# Refining a helical minibinder against an anti-anti-sigma factor

An isoleucine on one helix of the target, an anti-anti-sigma factor, sits at the heart of this binding site. Both helices of a 67-residue minibinder converge on its branched, nonpolar side chain.

Target sequence: MPTPLLVTRGERPDGTPLLAVAGEIDMSNSDKLSEALVGTLGPLVLDLTAVDYLDSAGLNVLFAHVDRLELIATPLLEPVLTISGLARLTTVHSAQPDSTQPESVRADPVQD

Starting binder sequence: SPEKRILIKQYEKLKRAFDSIKDYYENLIKKSDGENRDYYKRKLKEAEEEFKEREKEYKEALKELDN

This is the structural model for those sequences.
Amino acid sequence: MPTPLLVTRGERPDGTPLLAVAGEIDMSNSDKLSEALVGTLGPLVLDLTAVDYLDSAGLNVLFAHVDRLELIATPLLEPVLTISGLARLTTVHSAQPDSTQPESVRADPVQD
Amino acid sequence: SPEKRILIKQYEKLKRAFDSIKDYYENLIKKSDGENRDYYKRKLKEAEEEFKEREKEYKEALKELDN
């Protein structure tokens, strides 16, 4: 079974198409991401704020569309985009800390 | 601690992603020559340096949680 990946179509307030992606992007599901990207035309925002893993299979898909993509990422994923070199080829918008867990101190279960 | 375990999992995901990226650039280096190969060698070196900095940040954060 491929790693679960959810891709949802939307748009930015200015009307720019947006794809929201959730889960982990790897070799088992990168074709699903590629199909979603090919299914949109022109400038596109890819919302990766619910993505917590991205490897070279996913990056290869993003490199193929880099000229028309802008990315939204969290601090968790931004290092991967920087390490891969993708962040130098396109705009990466940072998600604000209040939209992600600002720190790990409250990872304790509420009960513990 | 639960905080420590979350940070360890985040580091493990970053390390796994970096290993994949390293393999990706190493394969491109093997398949290319001239300017393209030099470009991919630079990208690999940059990726290794960036990962080293992120790894250092994670290790420091983990040490702080051991207090």

All structures here are computed, and every verdict on binding comes from a prediction of the interface rather than a measurement.

That isoleucine, target I83, meets binder I21 from helix 1 and binder A47, E50 and F51 from helix 2. Target L76, P79 and V80 extend the nonpolar surface. Around it, binder K13 forms salt bridges with target E24 and D52, and binder E46 pairs with target R88.

Each variant is built on the current lead, the best design so far, and compared with it. Mutations always refer to the binder.

## 1. E3K+I6P

E3K+I6P is predicted to weaken binding severely. Neither original residue, near the start of helix 1, has a lasting contact with the target, yet the variant can no longer be placed reliably. Proline lacks the backbone hydrogen that helical hydrogen bonds need, so it may disrupt the helix, although the charge reversal could also contribute. The starting design remains the current lead.

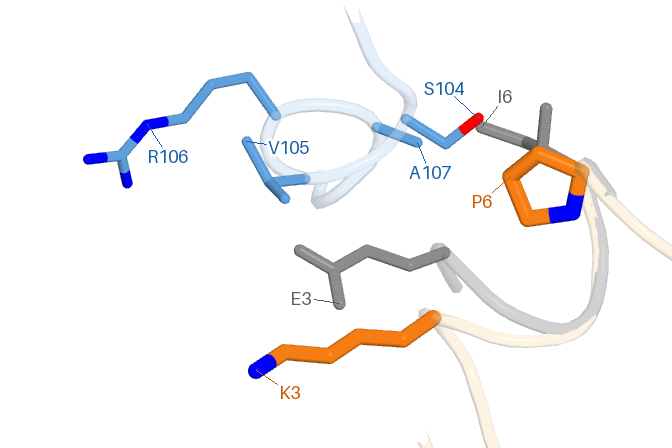
E3K+I6P overlaid on the earlier pose near target S104, V105, R106 and A107, with old side chains gray, new ones orange and target residues blue. Only one of the repeated predictions is pictured each time, with dashes for its possible hydrogen bonds; the discussion ignores those that don't recur across predictions.

## 2. D23E

D23E is predicted to be neutral and is not kept. This helix 1 side chain grows by one methylene group and retains its negative charge. Neither version engages the target consistently, which fits the unchanged ranking.

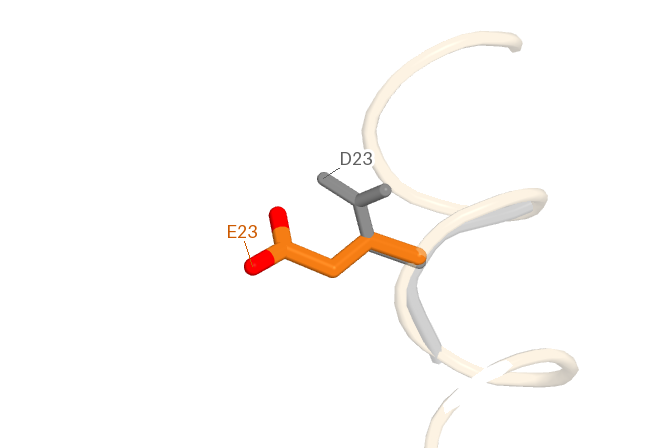
D23E, with no target residue near enough to show.

## 3. Y58V

Y58V underperforms badly in silico and is dropped. The helix 2 tyrosine only grazes target L76, but with valine the binding arrangement becomes uncertain. So light a contact hardly explains the loss. The large ring may instead support the binder's own fold, a job that suits the smaller, less helix-friendly valine poorly.

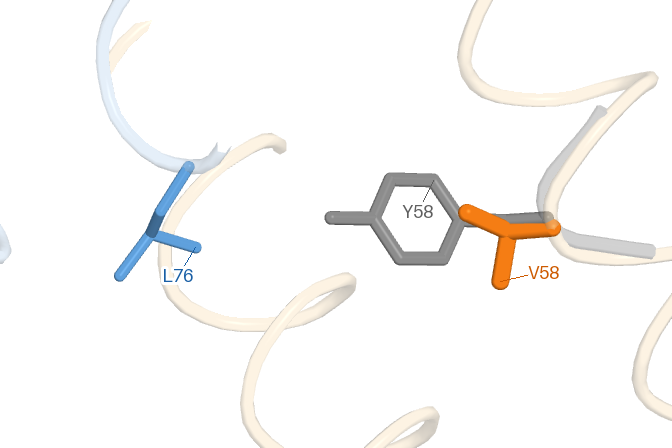
Y58V superimposed on the earlier pose beside target L76.

## 4. A47I

With A47I, the design ranks far worse, and alanine stays. Its methyl group on helix 2 rests against target I83, whereas the isoleucine variant finds no dependable fit. There is probably little room here: extra hydrophobic bulk can push apart surfaces that already meet closely.

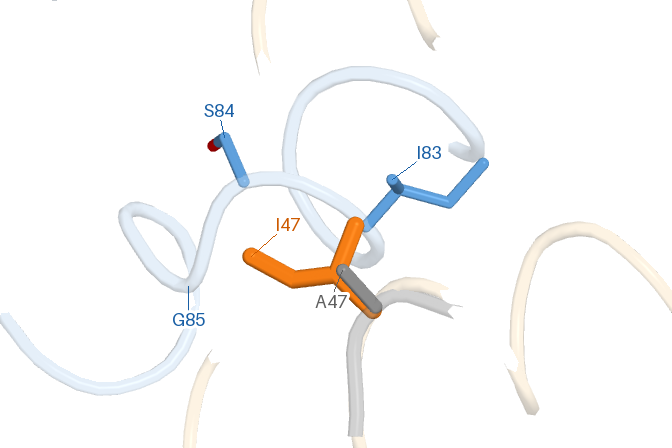
A47I laid onto the earlier pose, with target I83, S84 and G85.

## 5. S20G

The predicted effect of S20G is strongly negative, so the current lead stands. The helix 1 serine lies against target D55 and hydrogen-bonds to both the backbone and side chain of target S56. With glycine, the modelled complex is unreliable. Losing the hydroxyl and loosening the helix may cost more than the rest of this interface can make up.

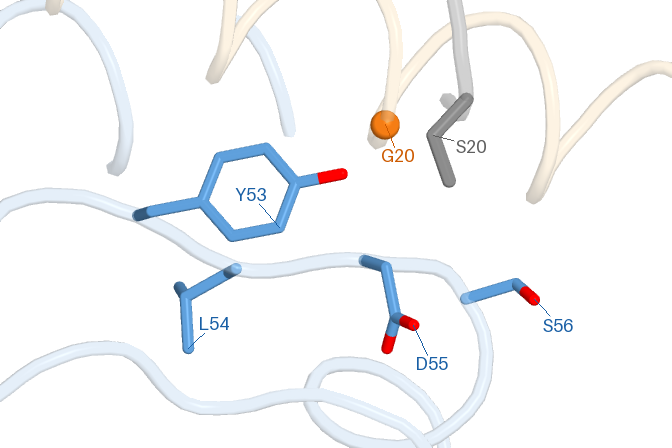
S20G beside target Y53, L54, D55 and S56.

## 6. A17Q

A17Q is predicted to be deleterious and is set aside. Alanine on helix 1 touches target V80, while the glutamine variant has no well-defined placement. A plausible reason is that a polar amide must shed water to sit on this largely nonpolar patch and gets little in return.

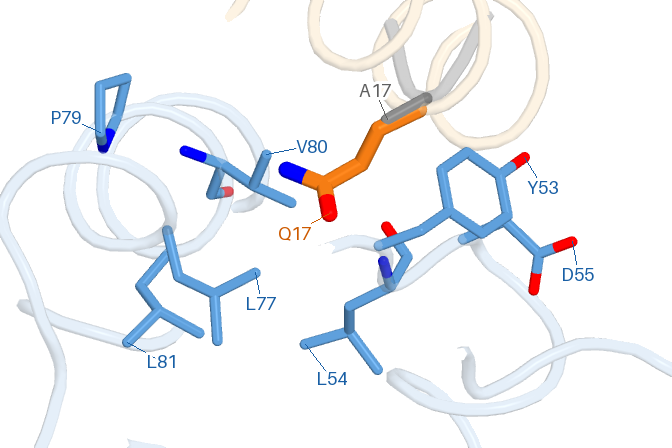
A17Q overlaid on the earlier pose among target residues including Y53, L54, L77 and V80.

## 7. R54T

R54T is predicted to strengthen binding and becomes the current lead. Threonine on helix 2 contacts target P79, just as arginine did. Elsewhere, binder S20 loses its packing against target D55 and its hydrogen bond to the target S56 side chain. The contacts therefore do not explain the gain, though a compact, uncharged residue may suit the nonpolar proline ring better.

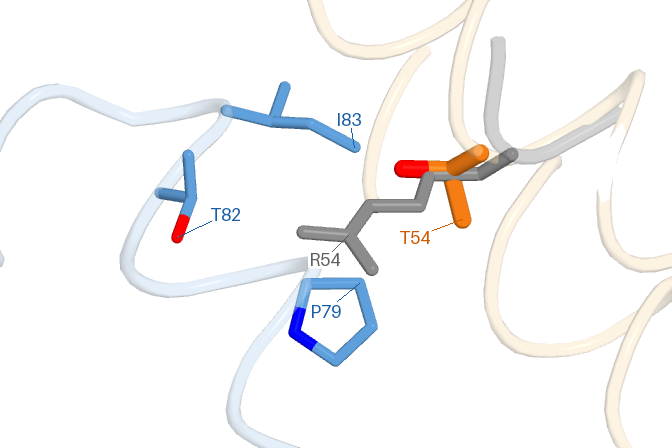
R54T next to target P79, T82 and I83.

## 8. L28K

L28K outperforms the current lead in silico and is carried forward with R54T. Neither leucine nor lysine at this helix 1 position holds a contact with the target, but binder S20 regains its hydrogen bond to target S56. The benefit is presumably indirect, perhaps through a small shift in how the helix sits.

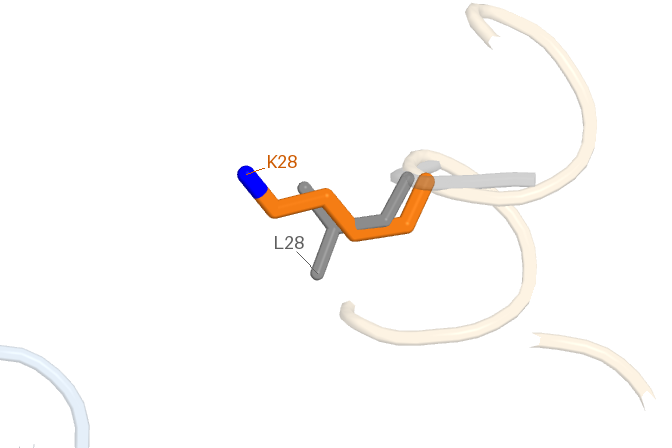
L28K, with no target residue within drawing distance.

## 9. L14F+F51Y

L14F+F51Y ranks far worse, and neither mutation is kept. Binder L14 on helix 1 brushes target P79, V80 and I83, while binder F51 on helix 2 presses on that same isoleucine. The variant cannot be positioned with confidence. Both mutations add bulk near the center of the site, and one adds a hydroxyl, so crowding or a buried polar group could be responsible.

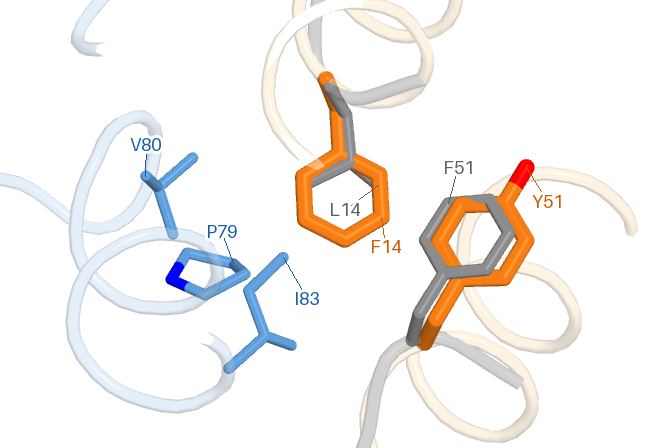
L14F+F51Y with target P79, V80 and I83.

## 10. S20P+I21P

S20P+I21P is predicted to be highly deleterious and is discarded. In the current lead, binder S20 hydrogen-bonds to target S56, and binder I21 lies against target L59 and S84. No trustworthy complex emerges with the prolines. Two in a row probably break helix 1 just where it crosses the site, besides replacing two contacting side chains.

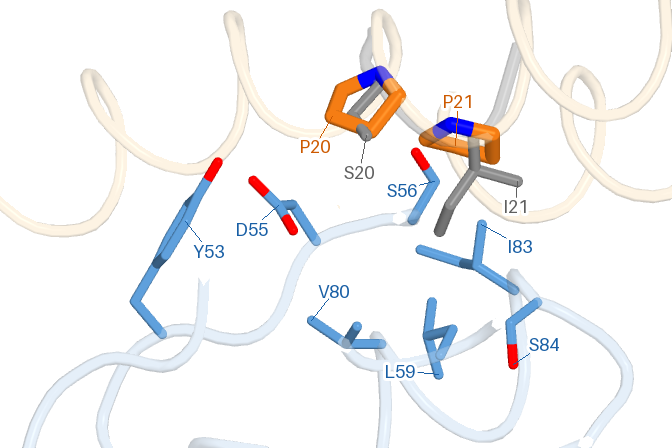
S20P+I21P superimposed on the earlier pose near target D55, S56, L59, I83 and S84.

## 11. E46M+Y58L

For E46M+Y58L, the predicted effect is large and negative, leaving the current lead in place. Methionine cannot form the salt bridge that binder E46 makes with target R88, and leucine replaces the ring that skims target L76. The binder's placement becomes doubtful. Either helix 2 mutation could be responsible, especially as replacing Y58 alone was already costly.

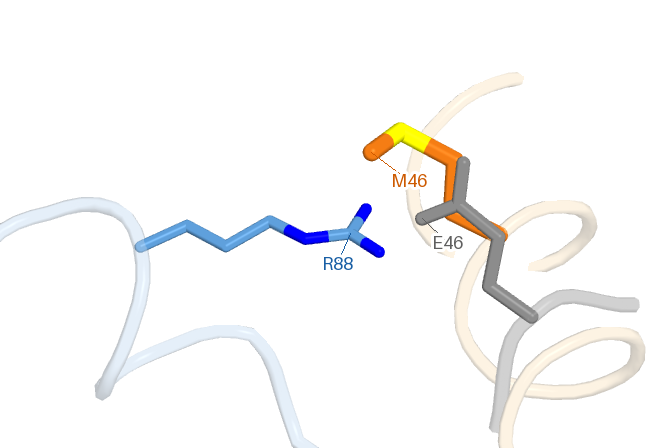
E46M beside target R88.

## 12. D23E

On the background of L28K+R54T, D23E ranks about the same and is not adopted. Once again, neither acidic side chain finds a steady partner on the target.

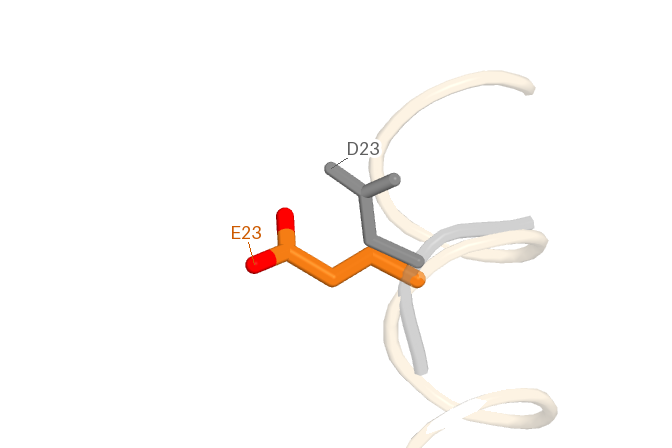
D23E, with the target too distant to be drawn.

## 13. Q10D

Q10D is predicted to weaken binding, so glutamine is retained. Both residues reach target L76 from helix 1, so a lost contact is not the explanation. Aspartate puts a charge beside a nonpolar leucine and also favors helices less than glutamine does. Either property could matter.

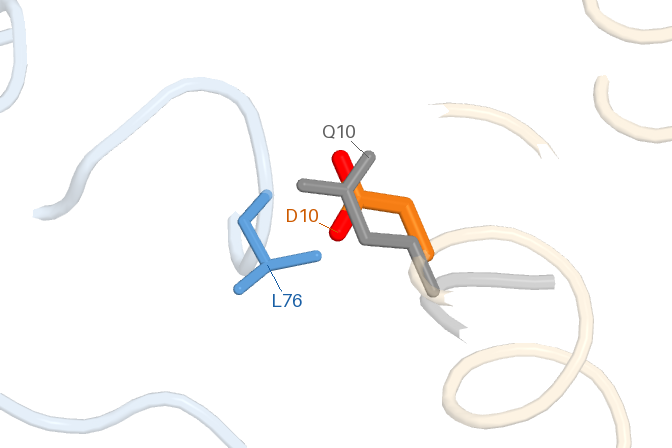
Q10D next to target L76.

## 14. A17M+S20G

A17M+S20G is predicted to be beneficial, and both helix 1 mutations enter the current lead. Where alanine reached only target V80, methionine spreads across target Y53, L54, L76, L77 and V80. Glycine gives up the serine's hydrogen bonds and only skirts target D55, S56 and L59. Binder I21 gains contact with target I83, binder Y24 trades target S56 for L59 and N60, and binder K13 loses its packing against target Y53.

Methionine is flexible and nonpolar, which may let it fit a patch where the similarly sized but polar glutamine fared poorly. S20G alone was strongly unfavorable in an earlier design. Here methionine may outweigh that cost, or glycine may let the helix settle around the new packing. Without A17M alone, the credit belongs to the pair.

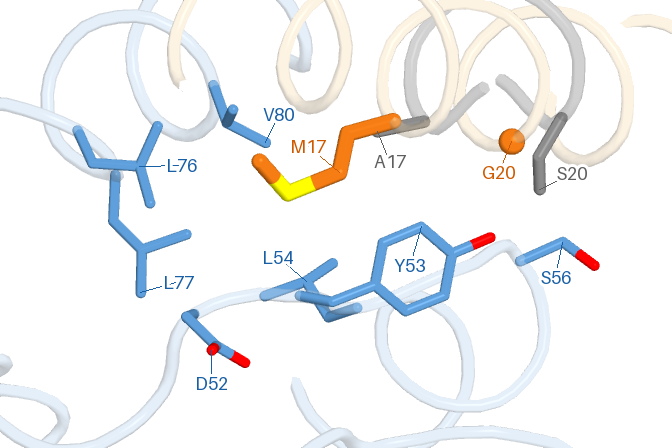
A17M+S20G among target D52, Y53, L54, S56, L76, L77 and V80.

## 15. Q10D

Applied to this lead, Q10D underperforms by a wide margin in silico and is rejected. Glutamine still rests on target L76, but the aspartate variant has no convincing binding mode. Binder M17 now shares that leucine, which might make a nearby charge harder to accommodate.

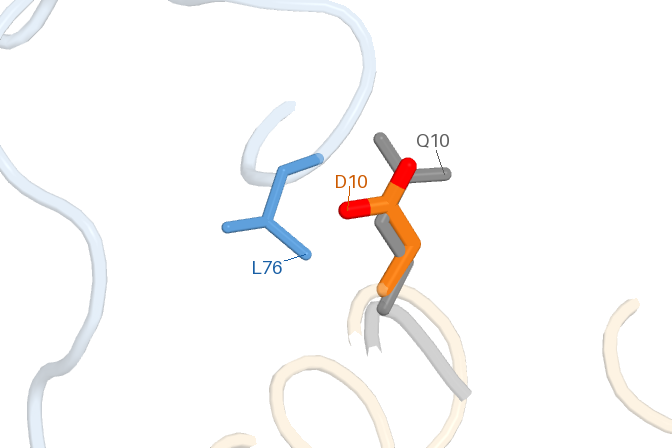
Q10D laid onto the earlier pose, with target L76.

## 16. F18Y+E26N

The predicted effect of F18Y+E26N is positive, and both helix 1 mutations are kept. Tyrosine preserves the phenylalanine's contact with target I83 while adding a hydroxyl. At binder position 26, asparagine removes a negative charge, but neither residue has a stable target contact. The contacts offer no clear explanation, and the two effects cannot be separated.

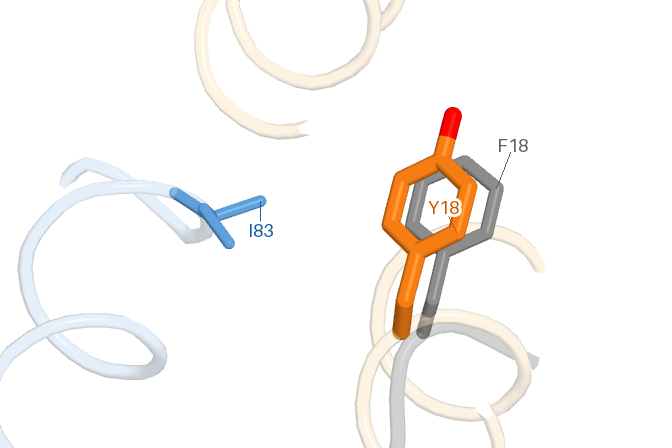
F18Y beside target I83.

## 17. Q10D

With F18Y+E26N in place, Q10D is predicted to weaken binding sharply and is again left out. Aspartate maintains the glutamine's contact with target L76. Its repeated penalty across backgrounds suggests that the chemistry of this side chain matters more than simply touching the target.

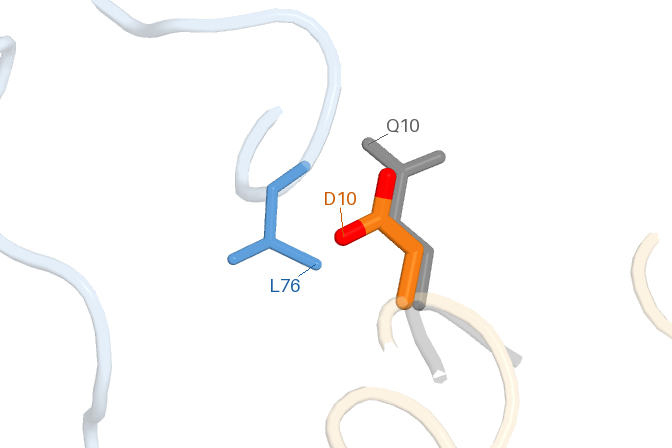
Q10D shown with target L76.

## 18. D23E

D23E leaves predicted binding essentially unchanged, so aspartate stays. This time aspartate lightly touches target S56, and the longer glutamate both rests against it and hydrogen-bonds to it. An added hydrogen bond need not improve a design, perhaps because it merely replaces one with water while restraining a flexible side chain.

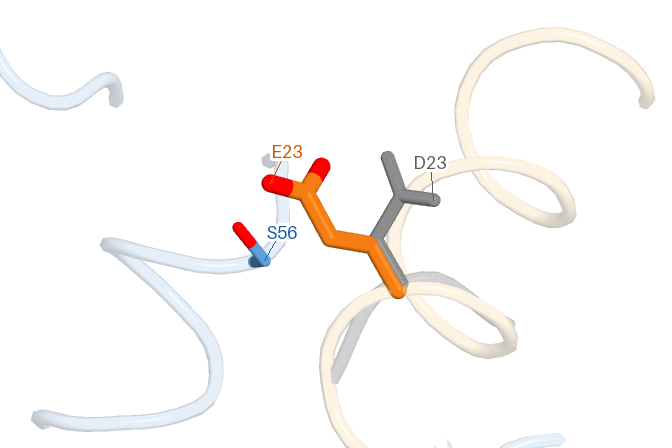
D23E next to target S56.

## The resulting design

The best design is variant 16, which carries A17M+F18Y+S20G+E26N+L28K+R54T. It ranks far better than the start in silico, and its interface is predicted with confidence.

Final binder sequence: SPEKRILIKQYEKLKRMYDGIKDYYNNKIKKSDGENRDYYKRKLKEAEEEFKETEKEYKEALKELDN

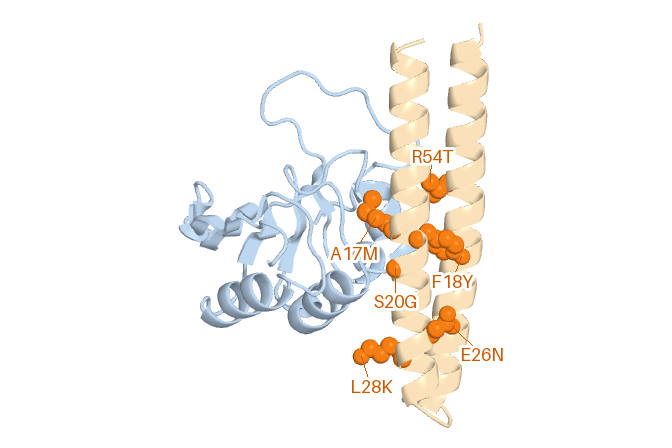
The whole final complex, with the target pale blue, the binder pale orange and side chains that differ from the start as orange spheres.

## What this target wants from a binder

The predictions favor close, largely nonpolar packing around target I83, which is surrounded by binder Y18, I21, A47, E50, F51 and T54. Binder position 47 does better with small alanine than with isoleucine. Position 54, which also meets target P79, prefers compact threonine to arginine.

On the neighboring patch of target Y53, L76, L77 and V80, they favor a flexible hydrophobic methionine at binder position 17, tested only together with glycine at 20. Neutral glutamine at binder position 10 suits target L76. The final model also retains salt bridges from binder K13 to target D52 and from binder E46 to target R88. Binder Y24 covers target L59, N60 and F63, and binder Y25 hydrogen-bonds to the backbone of target S84, although none of these four binder residues was tested alone.

The predictions argue against aspartate at binder position 10, glutamine at 17, glycine at 20 on its own and replacing Y58 with a smaller aliphatic residue. They also disfavor the variants that put proline in helix 1 or enlarge positions 14 and 51 together, which suggests keeping the helices intact and leaving the snug center of the site uncrowded.